# Designing a minibinder against a ficolin-1-like protein

The target was a ficolin-1-like protein from Dendronephthya gigantea, possibly a single domain of it.

Target sequence: MDTNGKGWIVFMKNDGKNAAIFNQDWATYQNGFGDLNSNHFWLGNEFLHQITKFIPHELHVDIQEAGVADKYAFYSSFQVSDENDGYRLTFDTSSYQGDAGDKLTNHNNMRFTAKDKDLDTYSGNCGQSYGYVAWWYYSCWAALPTRIPPRWTNDLDFIQLKIRPMSP

Starting design: ARIKELLELLSGFLEELRRSRRRGGGRPRWSRRVEEILEQMKRFLKALESSKSPRSEKIADIVADAYEEQLEEYYEESLRRA

The predicted pose of the binder on its target:
């Protein structure tokens, strides 16, 4: 199931093989979409909020690039706020570990933006500018896992985002 | 039905854990962590209780399974340290 211990909840996968699946509106990202047994899905922002609401989680990002050994990024204190606060992403920016590169620090404390709801720090809508996919845009992104193909530092064959309660 | 079933099982586990603390000589460190994870699971499942969509039920199962796996890991670790 997972290579880095037990108890991980995978909230997103993208293998770049369903070109349209991440082109969804705010409500669809809120409720989740895609077959949870597939390699292209989004769990749902409301579920992420409820999971992370009372106890912080650690975040593990797994990436696969063509011709490159698998890499990861890790962050602690991952939380997603409620809808009224725009499902804001927070984590401990000093906690980065891994060999994938830190591509999330600029996204810390950003609200979620979808093609129909602009909460980014850009004068236009980053979601509309970058393929109608949603993410925690600033102006606009350093990593975009919902992109086709997904992107961290480089274009990827696969990415997954997973969480579990923080170890004390 | 699945969310309600999980809530009943979880409530039973929490009651047993708290009863064990009342009888015992203190709380092991893993017991506090287990209680925190079980309480989080309970809060999550209660938040989903009004939603009975197939997706909500599937996600409830996924989260419960993941937390159960993590709880097993803590329990195994505590046995090695004891």
């Amino acid at each position: 199931m997972d290579t880095n211990g037990k108890g991980w909840i995978v909230f997103m996968k993208n293998d770049g093989k369903n070109a349209a699946i991440f082109n969804q509106d705010w409500a669809t990202y809120q409720n989740g979409f895609g077959d949870l047994n597939s390699n292209h899905f989004w769990l749902g922002n409301e579920f992420l909020h409820q999971i992370t609401k009372f106890i912080p989680h650690e975040l593990h990002v797994d990436i696969q690039e063509a011709g490159v050994a698998d890499k990861y990024a890790f962050y602690s204190s991952f939380q997603v706020s409620d809808e009224n606060d725009g499902y804001r992403l927070t984590f401990d920016t000093s906690s980065y570990q891994g060999d994938a590169g830190d591509k999330l620090t600029n996204h810390n404390n950003m609200r979620f933006t979808a093609k129909d709801k602009d909460l980014d720090t850009y004068s236009g809508n980053c979601g509309q500018s970058y393929g109608y996919v949603a993410w925690w845009y600033y102006s606009c992104w350093a990593a975009l896992p919902t992109r086709i193909p997904p992107r961290w530092t480089n274009d990827l064959d696969f990415i997954q985002l997973k969480i579990r309660p923080m170890s004390p | 039905a699945r969310i309600k079933e999980l809530l009943e099982l979880l409530s039973g586990f929490l009651e047993e854990l708290r009863r064990s603390r009342r009888r015992g000589g203190g709380r092991p460190r893993w017991s506090r962590r287990v209680e925190e994870i079980l309480e989080q699971m309970k809060r999550f499942l209660k938040a989903l209780e009004s939603s009975k969509s197939p997706r909500s039920e599937k996600i409830a199962d996924i989260v419960a399974d993941a937390y159960e796996e993590q709880l097993e890991e803590y329990y195994e670790e505590s046995l090695r340290r004891a």

All structures were computed, as was every verdict on binding; nothing was measured.

The 82-residue binder met the target with its second and third helices. On helix 2, F44, A47 and L48 lay against the target helix bearing F47, Q50 and I51. On helix 3, R55 hydrogen-bonded to the backbone in and near the target's N31–G34 loop, I59 touched target L43 and F47, and A66 rested on target G7 and I9. Each mutant was built from the best design so far and compared with it.

1. R43M, S56F and I59F together reduced predicted binding sharply. Binder R43 had touched target F54, while S56 and I59 lay near target F47. Two new rings there may have crowded the interface, but the mutant had no reliable pose in which to check.

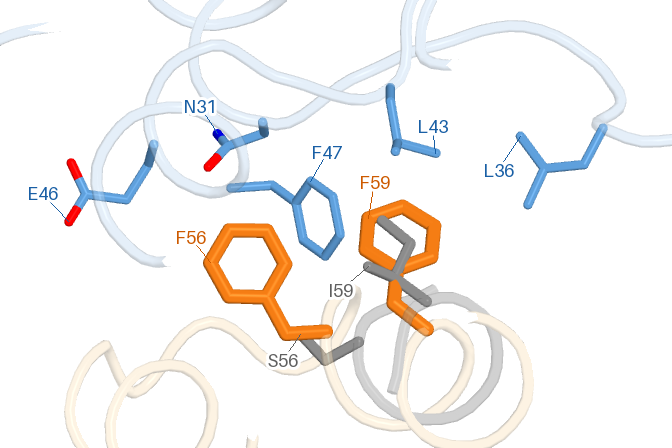
Binder I59F and S56F near target L43 and F47, with old side chains gray, new ones orange and target residues blue. Throughout, dashed lines are the polar contacts of just the one model drawn; some don't hold up in repeat predictions, and the text doesn't count them.

2. With A47K, R55L and I59F, predicted binding was reduced. The binder shifted, and K47 lost alanine's contact with target Q50. Binder F59 still reached target L43 and F47, but L55, whose side chain cannot hydrogen-bond, kept only target L36. Losing hold of that loop plausibly contributed.

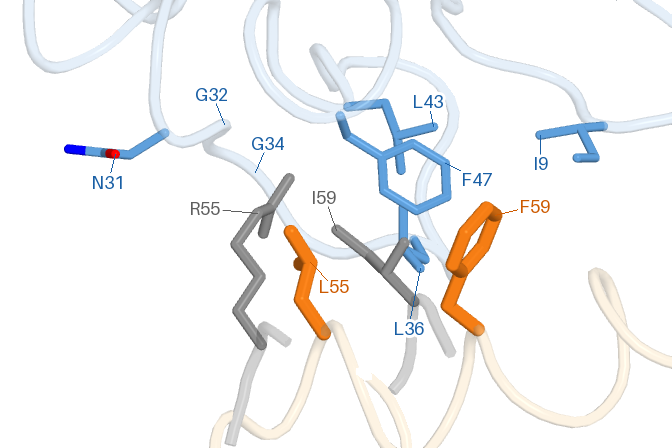
Binder R55L and I59F beside target G34, L36, L43 and F47.

3. The mutant carrying F44L, A66Q and Y74F had greatly reduced predicted binding. No dependable pose emerged. Leucine may have covered target Q50 and I51 less well, or glutamine may have been too long beside target G7 and I9; binder Y74 had only grazed the target.

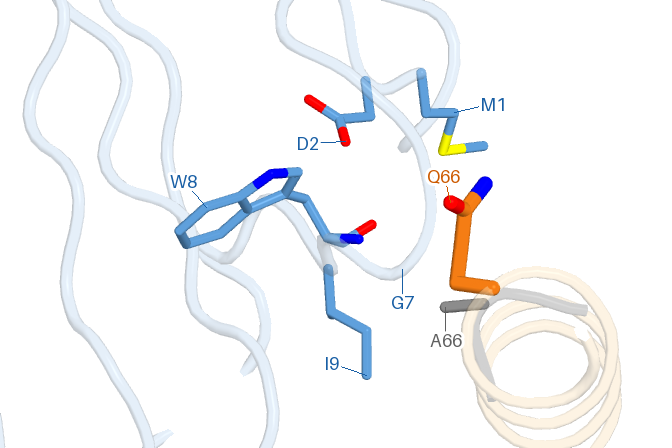
Binder A66Q near target G7, W8 and I9.

4. E36D, Q40L and K58E reduced predicted binding. Binder L40 touched target I55 and P165 but gave up glutamine's hydrogen bond to the target I51 backbone. Binder E58 stayed on target L36, and D36 made only glancing contact. No single cause stood out.

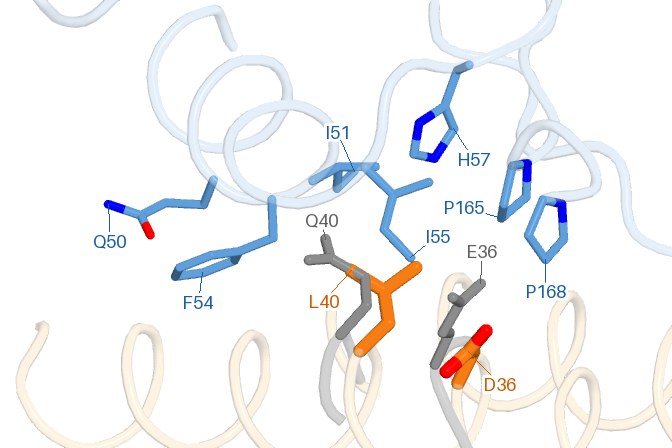
Binder Q40L and E36D near target I51, I55 and P165.

5. R55K with E69D left predicted binding much reduced. Both substitutions preserved charge, yet no pose could be trusted. Binder R55 and E69 had bonded to target backbone around G34 and at G7, respectively, and their shorter replacements may have been unable to reach.

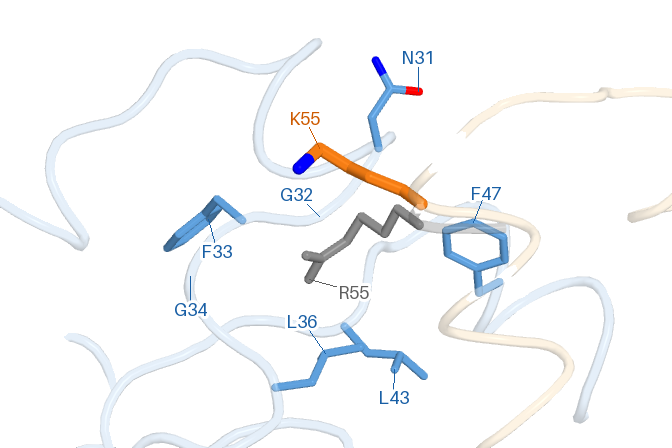
Binder R55K beside target N31–G34, with the mutant laid onto the earlier pose.

6. A47F alone improved predicted binding. Alanine had touched only target Q50, whereas the ring spread across target E46, F47 and Q50, and binder F44 now reached target F47 too. Burying more of this helix, including its aromatic side chain, probably explained the gain. This became the best design so far.

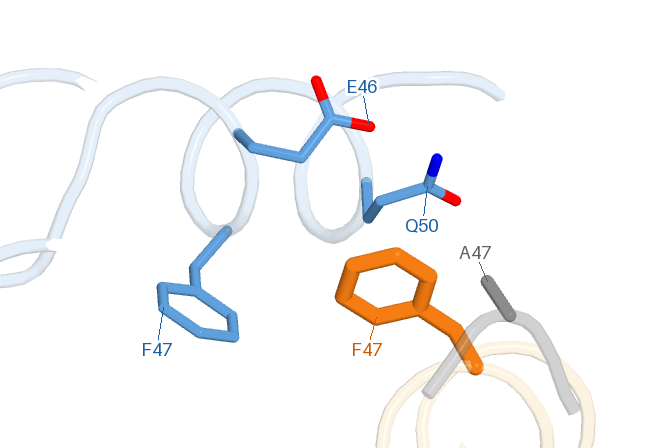
Binder A47F against target E46, F47 and Q50.

7. After F47D, I62N and Q70L, predicted binding was heavily reduced. The pose moved: binder D47 made no lasting contact, N62 left target L36 for M1, and L70 lay on target P165 and S167. Replacing two hydrophobic contacts with polar groups was the likely cost.

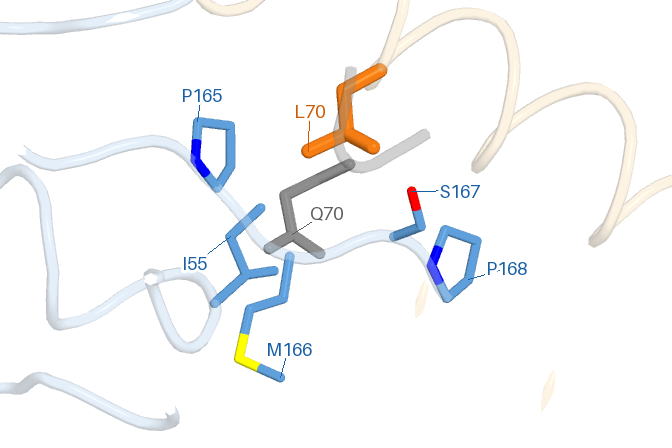
Binder Q70L near target P165 and S167, with the old binder laid onto the new pose.

8. R55W and K58R left predicted binding essentially unchanged. Tryptophan lost arginine's backbone hydrogen bonds but lay against target G32, F33, L36 and L43, so its broad ring may have compensated. Binder R58 kept lysine's contact with target L36 and hydrogen bond to N37. Neither substitution was retained.

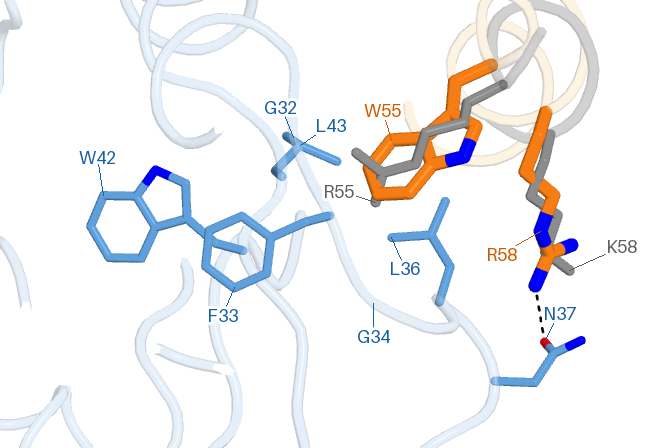
Binder R55W and K58R beside target F33, L36, N37 and L43.

9. With I59V, predicted binding was about the same. Valine, one carbon smaller but likewise branched next to the backbone, still touched target L43 and F47, suggesting that the extra carbon mattered little. Isoleucine stayed.

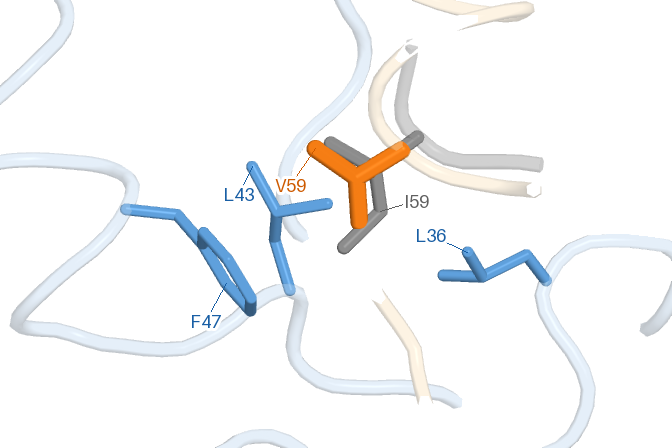
Binder I59V near target L36, L43 and F47.

10. R55H on its own reduced predicted binding. Histidine merely brushed target G34, losing arginine's backbone hydrogen bonds and its contacts with target G32, F33 and L36. It apparently offered neither arginine's reach nor tryptophan's surface.

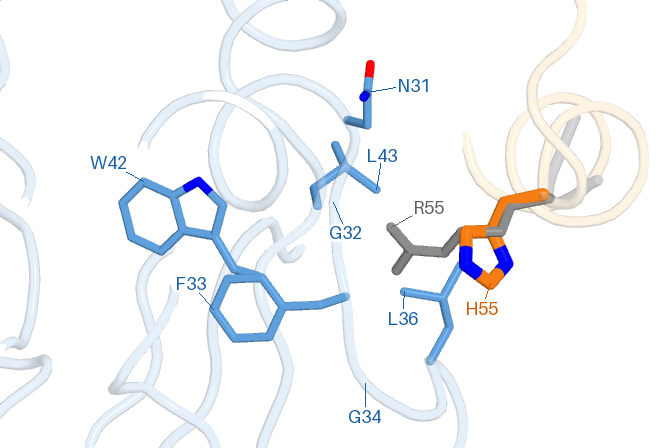
Binder R55H beside target N31–G34 and L36.

11. Combining E39R, K58Q and Y67L improved predicted binding. The contacts did not explain why. Binder position 39 remained off the target, Q58 kept target L36 but lost the bond to N37, and L67 gave up tyrosine's contacts with target I9, H57 and P165. Binder E73 did regain a salt bridge with target R164. All three substitutions were carried forward.

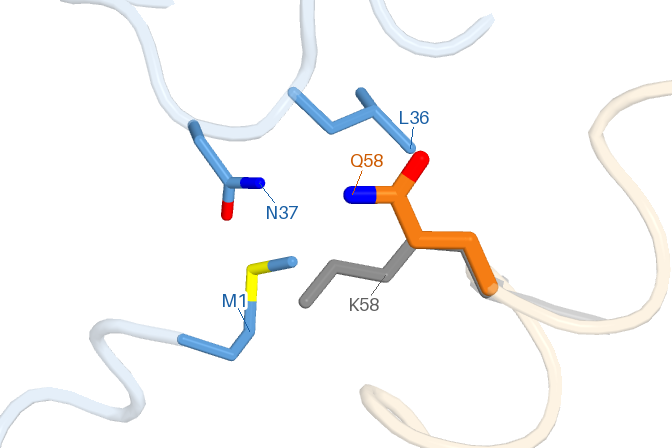
Binder K58Q near target L36 and N37.

12. For R33K, R43K and E73I, predicted binding was effectively unchanged. Binder K33 still bonded to the target M166 backbone, and K43 still touched target F54. Binder I73 traded the R164 salt bridge for contact with target T3 and K6, while binder E72 and E76 paired with that lysine, perhaps offsetting the loss. The mutant was set aside.

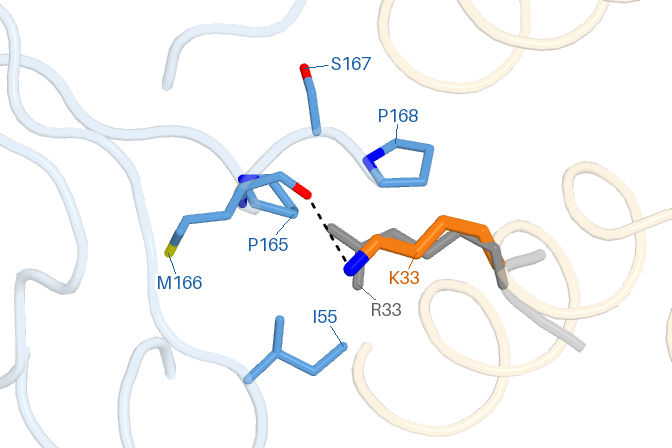
Binder R33K near target M166 and P168.

13. I59L plus V63I reduced predicted binding. Binder L59 still met target L43 and F47, and I63 still met target I9. With the same partners retained, the cause was unclear, though altered side-chain shape may have fitted less well.

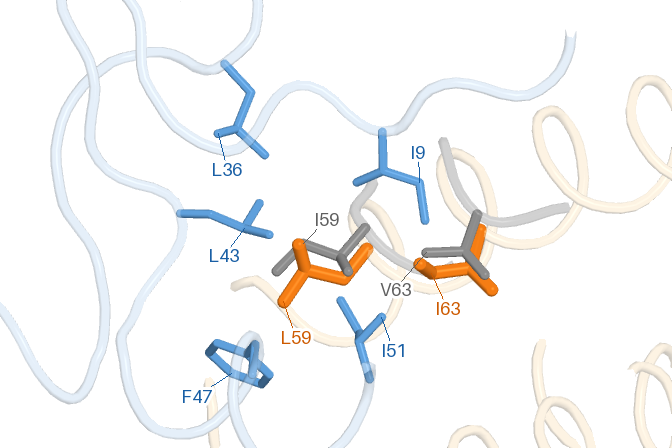
Binder I59L and V63I near target I9, L43 and F47.

14. Under F44L, Q70L and E73R, predicted binding was reduced. Binder L44 no longer reached target F47, and L70 lost glutamine's hydrogen bond to the target G7 backbone. Binder R73 bonded to target S167 but put a positive charge beside target R164, where a salt bridge had been. Any of these could have hurt.

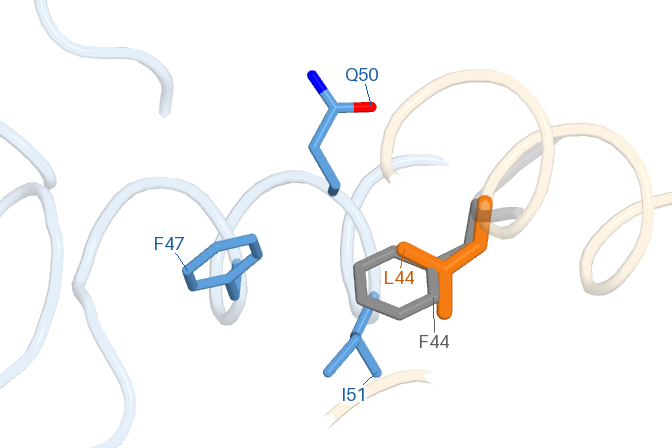
Binder F44L against target F47, Q50 and I51.

15. The pair E36Y and E69S gave reduced predicted binding. Binder Y36 gained contact with target I55 and a hydrogen bond to the F54 backbone. Binder S69 still touched target K6 but lost glutamate's bond to the G7 backbone, which may have outweighed those additions.

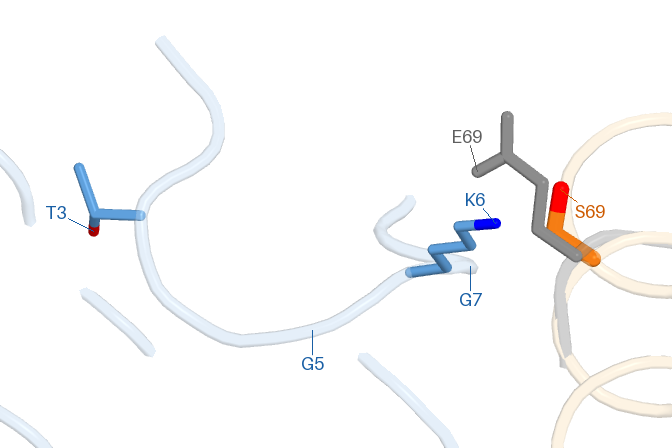
Binder E69S beside target K6 and G7.

16. R43F, A66D and Q70N reduced predicted binding substantially. Binder F43 lost target F54, D66 only skimmed target G7, W8 and I9, and the shorter N70 lost both the target G7 hydrogen bond and P165. A charged group probably suited alanine's close, largely nonpolar site poorly.

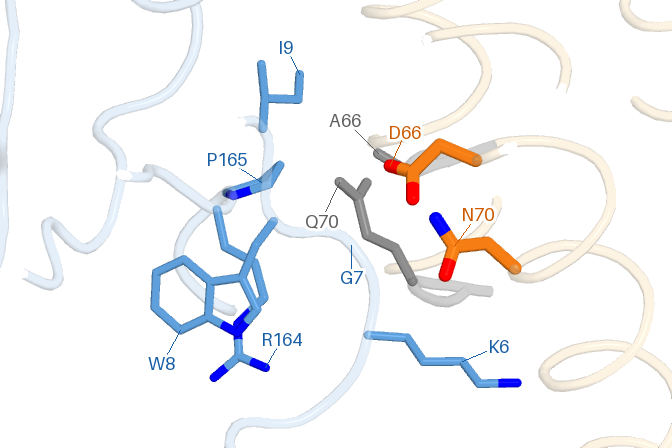
Binder A66D and Q70N near target G7, I9 and P165.

17. With E36N and Q40A, predicted binding was improved. Binder N36 hardly touched target I55, as before, while A40 kept that contact without glutamine's bond to the target I51 backbone. Binder M41 now reached target I51, and Q70 switched its hydrogen bond from target G7 to P165. Alanine may have let helix 2 settle closer, although it was not tested alone. Both substitutions were kept.

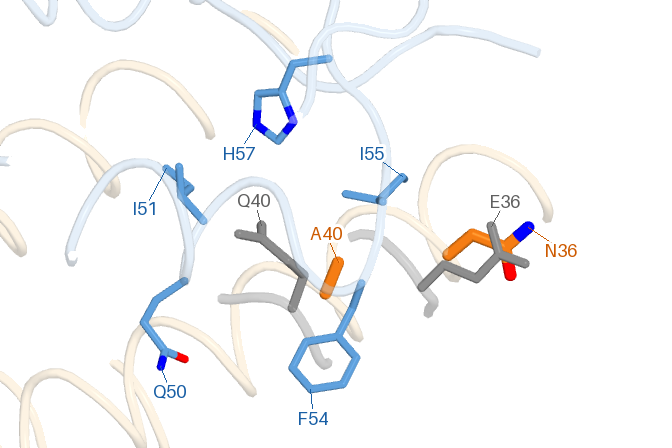
Binder Q40A and E36N near target I51, F54 and I55.

18. L9R together with A66V reduced predicted binding. Binder position 9, on helix 1, stayed clear of the target. Binder V66 still touched target G7 and I9, but binder F47 lost target E46 and I62 lost target L36. Valine's bulk may have nudged the interface, though an effect of R9 on the fold could not be excluded.

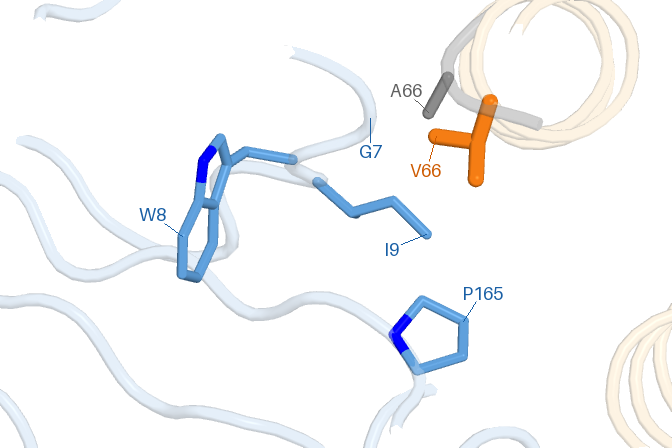
Binder A66V against target G7 and I9.

The best design overall was mutant 17, carrying E36N, E39R, Q40A, A47F, K58Q and Y67L. Its predicted binding was greatly improved over the start, and its interface was modelled with confidence.

Final design: ARIKELLELLSGFLEELRRSRRRGGGRPRWSRRVENILRAMKRFLKFLESSKSPRSEQIADIVADALEEQLEEYYEESLRRA

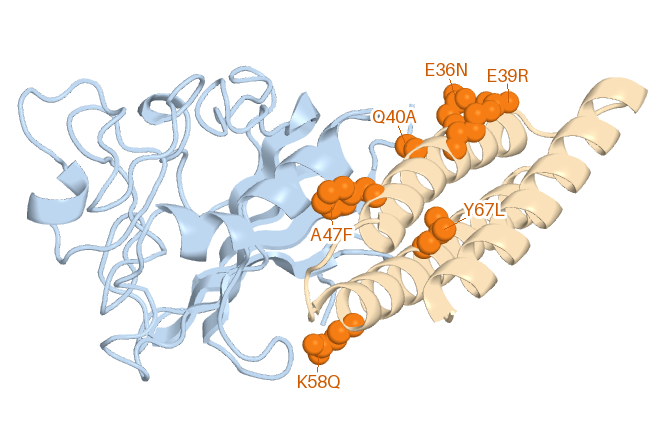
The final complex, with the target pale blue, the binder pale orange and side chains that differ from the start as orange spheres.

The predictions favored hydrophobic cover for the target helix bearing F47, Q50 and I51. Phenylalanine at binder position 47 gave the only gain traced to one substitution, and it sat beside binder F44, with isoleucine or valine at 59. At the target's G32–L36 loop, they favored binder R55 for backbone hydrogen bonds, or possibly tryptophan for broad contact, with I62 on target L36.

Along the rest of helix 3, the favored arrangement was a small A66 against target G7 and I9, with the long polar E69 and Q70 reaching target backbone. Binder E73 complemented target R164 but appeared replaceable, and the final design had a small alanine at 40 against target I55.

The clearest thing to avoid was histidine at binder position 55. Other warnings came only from combined substitutions: lysine or leucine at 55, charge at 47, leucine at 44, leucine or phenylalanine at 59, larger residues at 66, shorter ones at 69 or 70, and a positive charge facing target R164.